# Side-chain changes in a minibinder against thioredoxin-like protein Clot

The target is the thioredoxin-like protein Clot from Kingdonia uniflora.

Target sequence: MPLKIVDATLSTFDQVFEKFKSENKPKFILFLADKNPSTNLSWCPDCVDAEPVIYKKLEASSDDLELLRAYVGDRPTWRNPHHPWRVDSKFKLKGVPTLVRWENDTINGRLEDHEAHIESKIDALLNGN

Starting binder sequence: QTPEERYEALLAAILAFFERLSLEEQKRMLRIVRELIRYADRNDVDEEIEDFLYDLYERLYVAYRASAAAQ

Predicted complex (target, then binder):
């Protein structure tokens, strides 16, 4: 199943997220480190490792699901303890990558940076576990 | 030799070593460097050391990607 991906940055997230929330389909948010344009690699190794595994799993799903990719900024921006998504009462991000399931207007499951590359954990998140 | 030249020489030497490794050994080395980055982040290691580790990982991953594509 082709994966529908919508991208957001810090500046566009609110607009994108409101539209994303209105979709009547399984919804996931992946918080990622920004990519170096010359290499097309996230500056965070955990993101580099997790991305191909996450996309492979989501694309293999028979469901018509949607992924919001939320880019946290460059490394200096992310290291700021007042980063908007670190202090956000919903997300309270601790690391990247972070993969969340969005269901019933709330976060219904979450994989932290050390988990988001693990196939069985991604499978469990997809199935509601 | 300037500090910048010593830095690049070190990265080049590590990369030359890495490129002689098998694909599986390269994957293991990437995993180890990632764990070093996690350790450095948890222990507030000096910023120049962290920057080196992030730069190293990126260069190694580009080399790994090329090795994997050639297989």
């Amino acid at each position: 199943m082709p994966l529908k991906i919508v991208d957001a940055t810090l500046s566009t997230f609110d607009q994108v997220f409101e539209k994303f929330k209105s979709e009547n389909k399984p919804k996931f948010i992946l918080f990622l480190a920004d990519k170096n344009p010359s290499t097309n690699l996230s500056w965070c190794p955990d993101c580099v490792d997790a991305e191909p595994v996450i996309y492979k799993k989501l694309e293999a799903s028979s469901d018509d699901l949607e992924l919001l990719r939320a880019y946290v900024g460059d490394r200096p921006t992310w290291r700021n303890p007042h980063h908007p998504w670190r202090v956000d009462s919903k997300f309270k991000l601790k690391g990247v990558p972070t993969l969340v399931r969005w269901e019933n207007d709330t976060i219904n499951g979450r994989l932290e940076d050390h988990e988001a590359h693990i196939e069985s954990k991604i499978d469990a998140l997809l199935n509601g576990n | 030799q300037t500090p910048e030249e010593r830095y690049e020489a070190l990265l080049a030497a590590i990369l030359a070593f890495f490129e002689r490794l098998s694909l599986e050994e390269q994957k293991r080395m990437l995993r180890i460097v990632r764990e070093l980055i996690r350790y450095a982040d948890r222990n507030d290691v000096d910023e120049e050391i962290e920057d080196f580790l992030y730069d190293l990982y990126e260069r190694l991953y580009v080399a790994y990607r090329a090795s994997a594509a050639a297989q």

All structures and binding outcomes here come from computational prediction, and none is measured.

Variant 1. For Tyr57Trp, the result is likely better binding. In the binder's third helix, Tyr57 rests against target Pro45 and Val48 and hydrogen-bonds to target Asp49. Tryptophan gives up that bond, keeps the nonpolar contacts and also reaches target Leu41. Elsewhere, binder Glu50 loses its salt bridge to target Arg75, and binder Glu58 no longer lies against target Thr39. The larger ring probably covers this hydrophobic patch well enough to outweigh the losses. This variant becomes the parent.

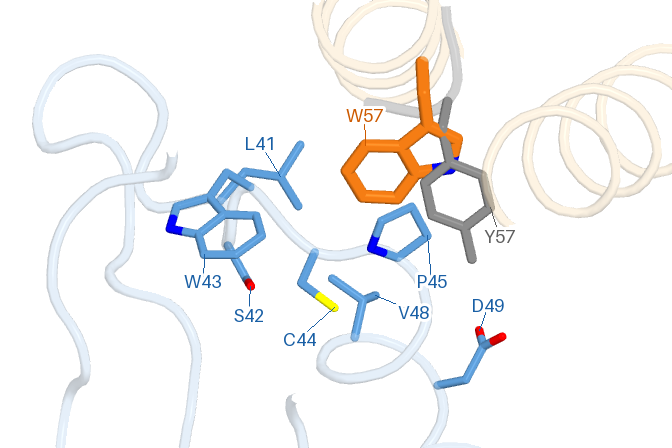
Tyr57Trp near target Leu41, Pro45, Val48 and Asp49, with the old side chain in gray, the new one in orange and target residues in blue. Throughout, dashed lines are the polar contacts of just the one model drawn; the discussion ignores those that don't recur across predictions.

Variant 2. If the binder takes on Asp51Glu and Glu58Asp, its engagement with the target will likely be severely impaired. Both third-helix changes keep the charge but alter the reach. The longer Glu51 only grazes target Arg75, where aspartate forms a salt bridge. The shorter Asp58 keeps a hydrogen bond to target Asn36 but loses the one to Thr39. Binder Arg34 gains a salt bridge to target Asp46, while binder Glu47 and Trp57 lose packing against target Arg79 and Leu41, respectively. Side-chain length appears to matter at one or both positions, and the parent is kept.

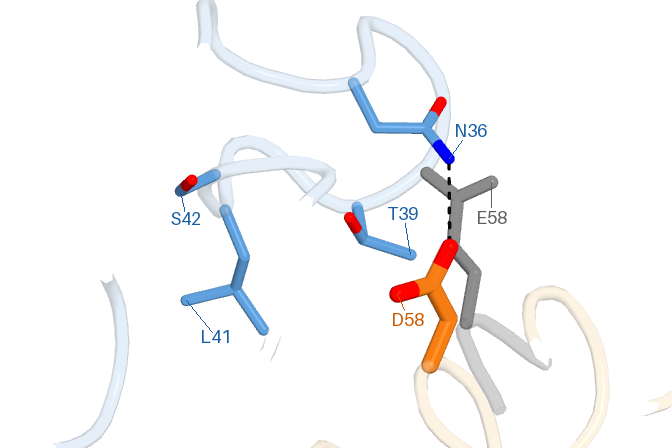
Glu58Asp beside target Asn36, Thr39, Leu41 and Ser42.

Variant 3. With Arg38Lys and Glu58Gln, binding to the target drops, according to the model. Lysine in the second helix does not sustain the salt bridge that Arg38 makes with target Asp46. Gln58 keeps the hydrogen bonds to target Asn36 and Thr39, lies closer along that loop and bonds to the backbone of Leu41 and Ser42. Binder Arg34 and Glu50 gain salt bridges, but Trp57 leaves target Leu41 and binder Arg65 releases the backbone of target Thr39. These losses may outweigh the gains, though neither change is isolated. Both are discarded.

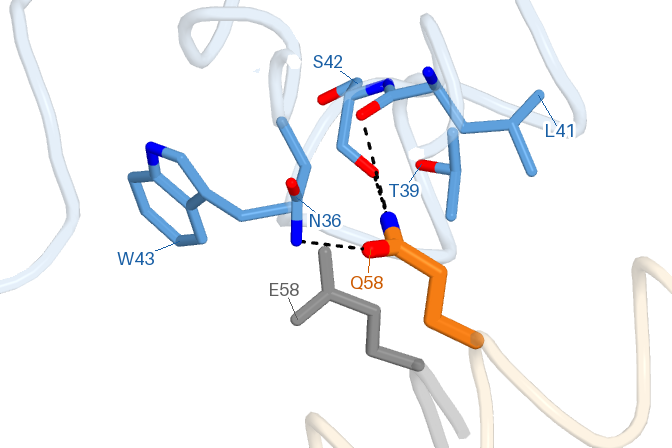
Glu58Gln with target Asn36, Thr39, Leu41, Ser42 and Trp43.

Variant 4. Relative to the parent, Arg38Met with Tyr54Lys is likely to be highly detrimental to binding. The model cannot place this binder on the target with any confidence, so there are no new contacts to examine. Methionine cannot replace the salt bridge from Arg38 to target Asp46. Lysine removes a third-helix ring that sits against target Trp43, Pro45 and Arg75, and would put a positive charge near that arginine. Either change could contribute, and the parent stands.

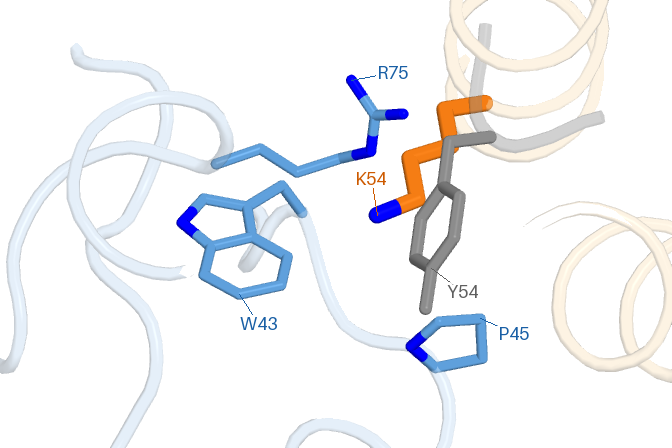
Tyr54Lys with target Trp43, Pro45 and Arg75.

Variant 5. For Glu47Met with Trp57Tyr, the result is likely much worse binding. Glu47, in the third helix, lies against target Arg79 and forms a salt bridge with it, whereas methionine makes only marginal contact. The restored Tyr57 touches target Pro45 alone, losing Leu41 and Val48. The decline agrees with the preference for tryptophan in variant 1, although the share due to Met47 is unknown. The parent retains Glu47 and Trp57.

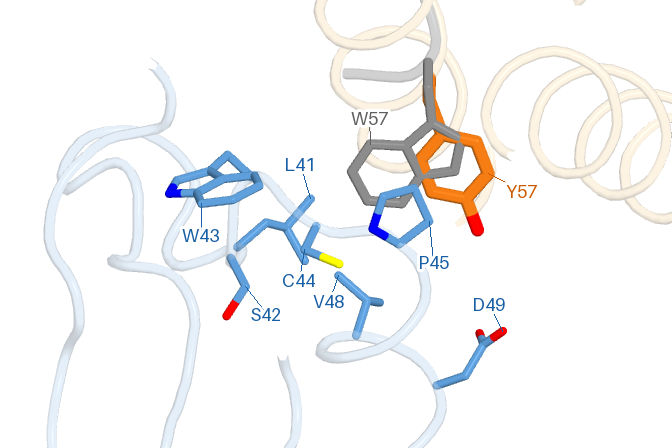
Trp57Tyr with target Leu41, Pro45, Val48 and Asp49.

Variant 6. If the binder takes on Arg42Ser and Glu50Trp, its engagement with the target will likely be greatly weakened. Arg42, in the second helix, only brushes target His114, and serine makes no lasting contact. Trp50, in the third helix, trades a salt bridge with target Arg79 for packing against Arg75. Binder Glu47 and Asp51 also lose their salt bridges to these arginines. New bridges from binder Asp41 to both arginines, and from Arg34 to target Asp46, do not appear to compensate. The bulky ring may disturb this charged cluster, but an effect of Ser42 cannot be excluded. Neither change is kept.

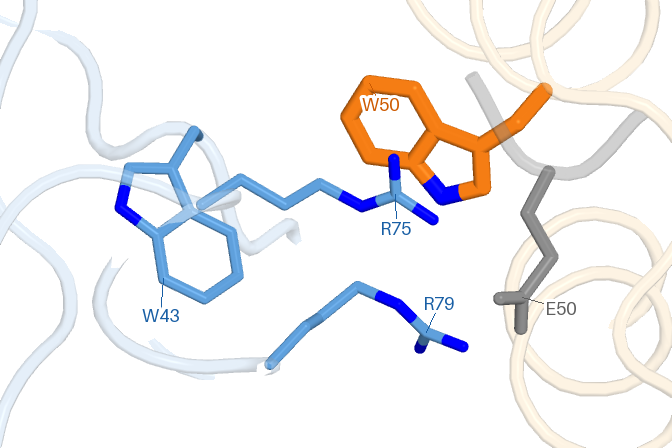
Glu50Trp near target Trp43, Arg75 and Arg79.

Variant 7. With Glu47Lys and Glu50Gln, modelled binding holds roughly steady. Both salt bridges to target Arg79 disappear, leaving Lys47 in faint contact with that residue and Gln50 in faint contact with Arg75 and Arg79. Tolerance of even a charge reversal suggests that these bridges contribute little, perhaps because water competes for the charged groups. The parent is unchanged.

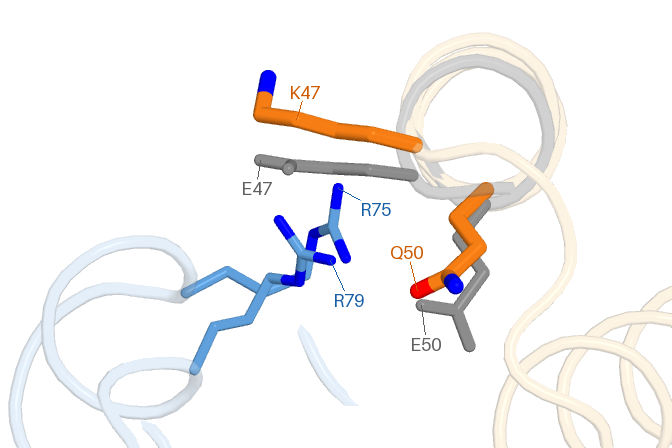
Glu47Lys and Glu50Gln opposite target Arg75 and Arg79.

Variant 8. Compared with the parent, Glu50Pro with Tyr54Phe is likely to be very harmful to binding. Phe54 keeps the tyrosine's contacts with target Trp43, Pro45 and Arg75. Pro50 loses the salt bridge to target Arg79 and only skims Arg75. Binder Glu47 gains a bridge to Arg75 and Glu58 settles against target Thr39, while Trp57 loses target Leu41. These shifts hardly explain so large a decline. Proline lacks a backbone amide hydrogen and may distort the third helix, although the missing tyrosine hydroxyl is not tested separately. Both changes are dropped.

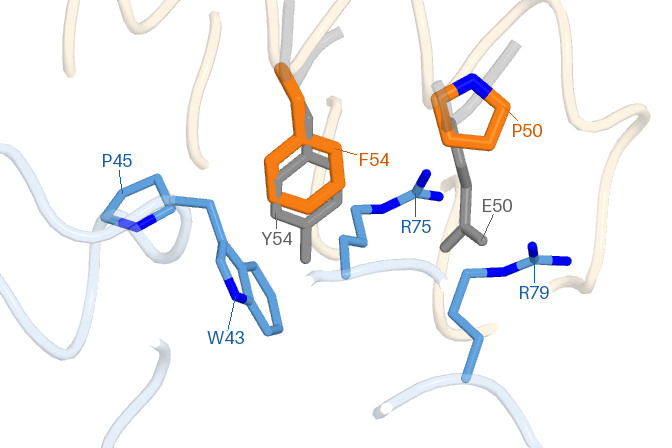
Glu50Pro and Tyr54Phe with target Trp43, Pro45, Arg75 and Arg79.

Variant 9. For Arg34Lys, the result is likely no change in binding. From the second helix, lysine keeps both the contact with target Pro45 and the salt bridge to target Asp49, losing only the packing against Asp49. Either long, positively charged side chain seems adequate here. The parent keeps Arg34.

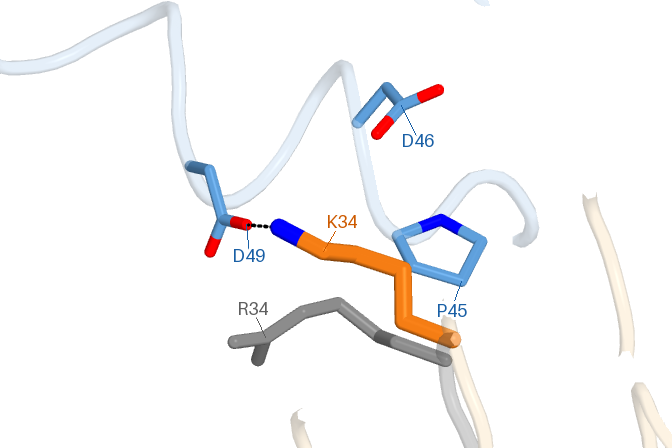
Arg34Lys beside target Pro45, Asp46 and Asp49.

Variant 10. If the binder takes on Phe17Glu, its engagement with the target will likely be preserved. Position 17 lies in the first helix, and neither side chain makes a persistent contact with the target, which probably explains the tolerance. Binder Asp51 picks up a salt bridge to target Arg79 without evident benefit. The change is not adopted.

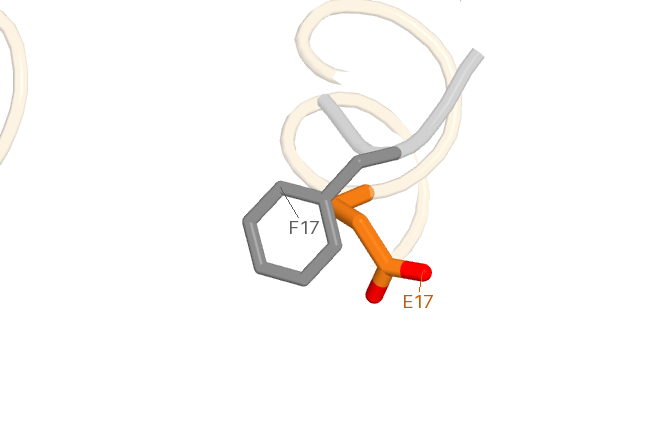
Phe17Glu, with no target residue close enough to be drawn.

Variant 11. With Tyr61Val, predicted binding to the target falls. Tyr61, in the third helix, spans target Leu41 and Val48, while the shorter valine reaches only Leu41. Binder Glu50 gains a salt bridge to target Arg75 and Glu58 moves against Leu41, but neither makes up the difference. The ring is probably needed to cover the nonpolar patch, although valine's lower helix propensity could also count. Tyr61 stays.

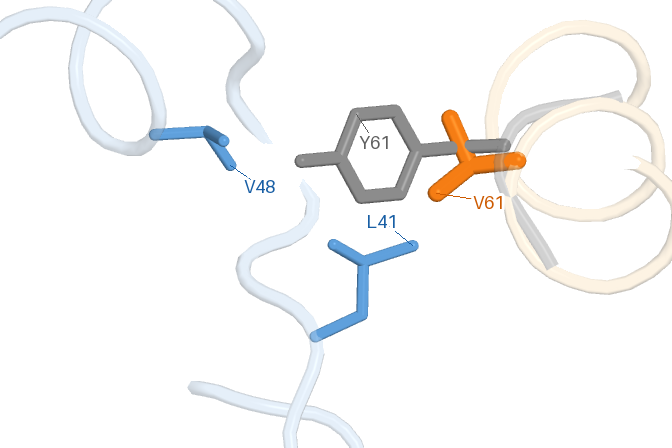
Tyr61Val against target Leu41 and Val48.

Variant 12. Relative to the parent, Glu50Asp with Glu58Lys is likely detrimental to binding. Asp50 forms salt bridges with both target Arg75 and Arg79, while binder Glu47 loses its bridge to Arg79. Lys58 gives up the hydrogen bonds to target Asn36 and Thr39 and scarcely reaches Leu41. Binder Val62 and Arg65 also let go of Thr39, although Arg38 gains contact with target His114. The loosened hold on the loop around Thr39 is a plausible cause, but the changes are not separated. The parent is retained.

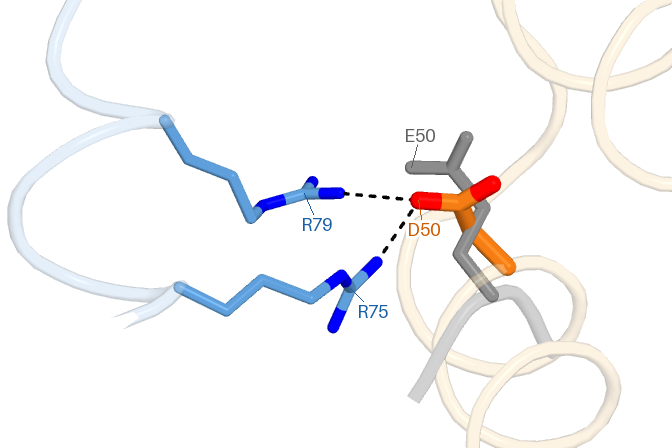
Glu50Asp facing target Arg75 and Arg79.

Variant 13. For Glu50Val, the result is likely little or no change in binding. Valine loses the salt bridge to target Arg79 and makes only slight contact with Arg75. This single change indicates that the charge at binder position 50 is dispensable, so its loss alone is unlikely to explain variants 6 and 8. The parent keeps Glu50.

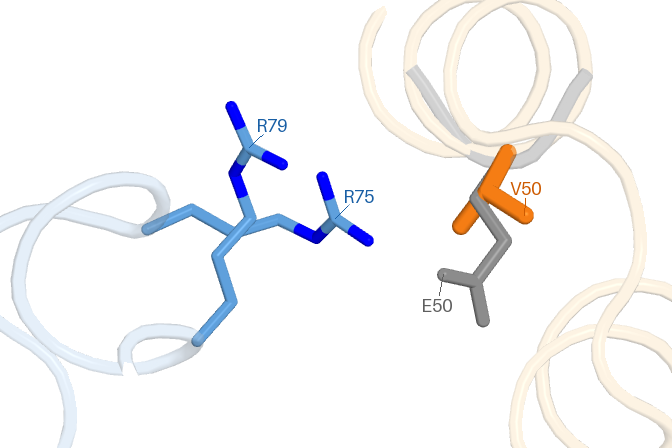
Glu50Val near target Arg75 and Arg79.

Variant 14. If the binder takes on Glu58Tyr and Val62Leu, its engagement with the target will likely be enhanced. Tyr58 loses the hydrogen bond to target Asn36, keeps the one to Thr39 and lays its ring against Leu41 and Ser42. One helical turn along, Leu62 retains valine's contact with Thr39 and extends to Leu41, which binder Trp57 no longer touches. Together the larger side chains probably bury more of the target loop, though neither can be credited alone. This variant becomes the parent.

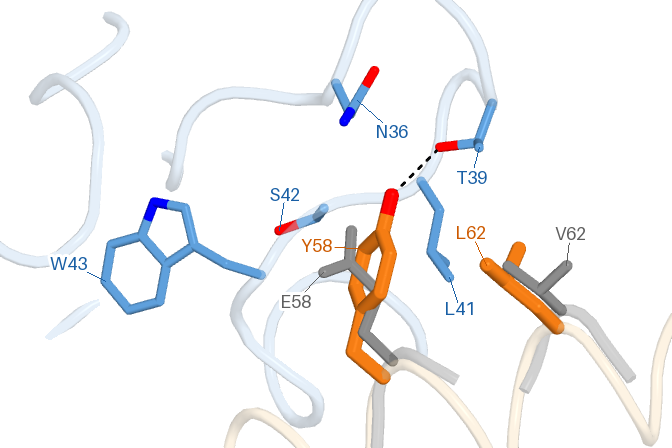
Glu58Tyr and Val62Leu along target Asn36, Thr39, Leu41 and Ser42.

Variant 15. With Glu47Gln, binding stays about level in the model. Glutamine still lies against target Arg79 but cannot form the salt bridge. As in variant 7, a negative charge at binder position 47 appears to add little. The change is not carried forward.

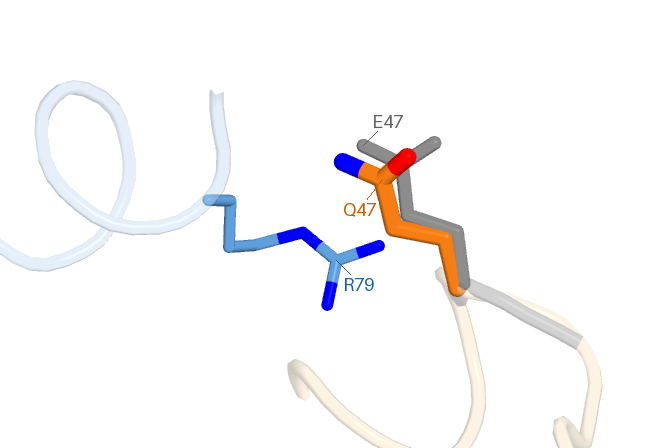
Glu47Gln beside target Arg79.

Variant 16. Compared with the parent, Arg38Gln is likely neutral for binding. The salt bridge to target Asp46 becomes a hydrogen bond to the same residue. A neutral polar partner thus seems sufficient at binder position 38, and the parent keeps its arginine.

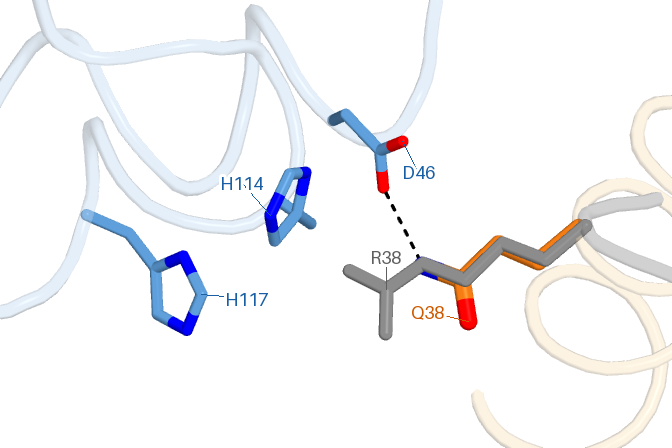
Arg38Gln with target Asp46, His114 and His117.

The best design overall is variant 14, which carries Tyr57Trp, Glu58Tyr and Val62Leu. It is predicted to bind far better than the starting design, and its interface is modelled with confidence.

Final binder sequence: QTPEERYEALLAAILAFFERLSLEEQKRMLRIVRELIRYADRNDVDEEIEDFLYDLWYRLYLAYRASAAAQ

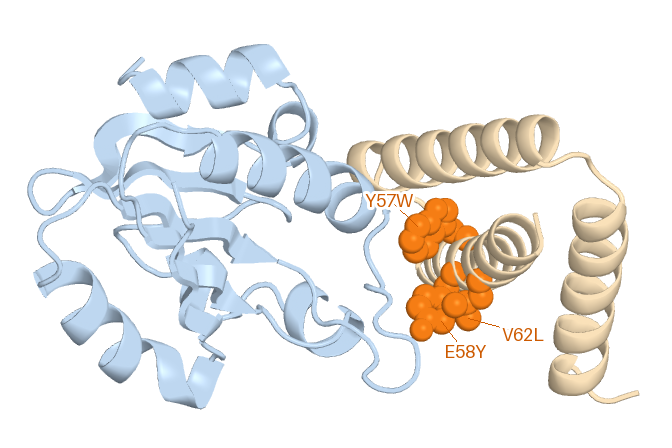
The final complex, with the target in pale blue, the binder in pale orange and the side chains that differ from the start as orange spheres.

The predictions favor large aromatic and aliphatic side chains along the binder's third helix. Trp57 covers target Cys44, Pro45 and Val48 in the final model, and Tyr61 spans target Leu41 and Val48. Tyr58 and Leu62 are favored as a pair against the target loop from Thr39 to Ser42. Tyr54 sits against target Trp43, Pro45 and Arg75. Binder Ile37 on target Pro45 and Arg65 on the Thr39 backbone also contribute contacts, but neither is varied.

The charged contacts appear more forgiving. Binder position 34 accepts arginine or lysine opposite target Asp49, position 38 accepts arginine or glutamine opposite target Asp46, and positions 47 and 50 need not be acidic. Binder Asp51, which pairs with target Arg75, is more safely left in place.

The predictions argue against smaller side chains at binder positions 57 and 61. On the weaker evidence of paired changes, they also disfavor proline or tryptophan at 50, replacement of Tyr54, and aspartate, glutamine or lysine at 58. Overall, they reward nonpolar coverage of target Leu41, Pro45 and Val48 more than additional salt bridges.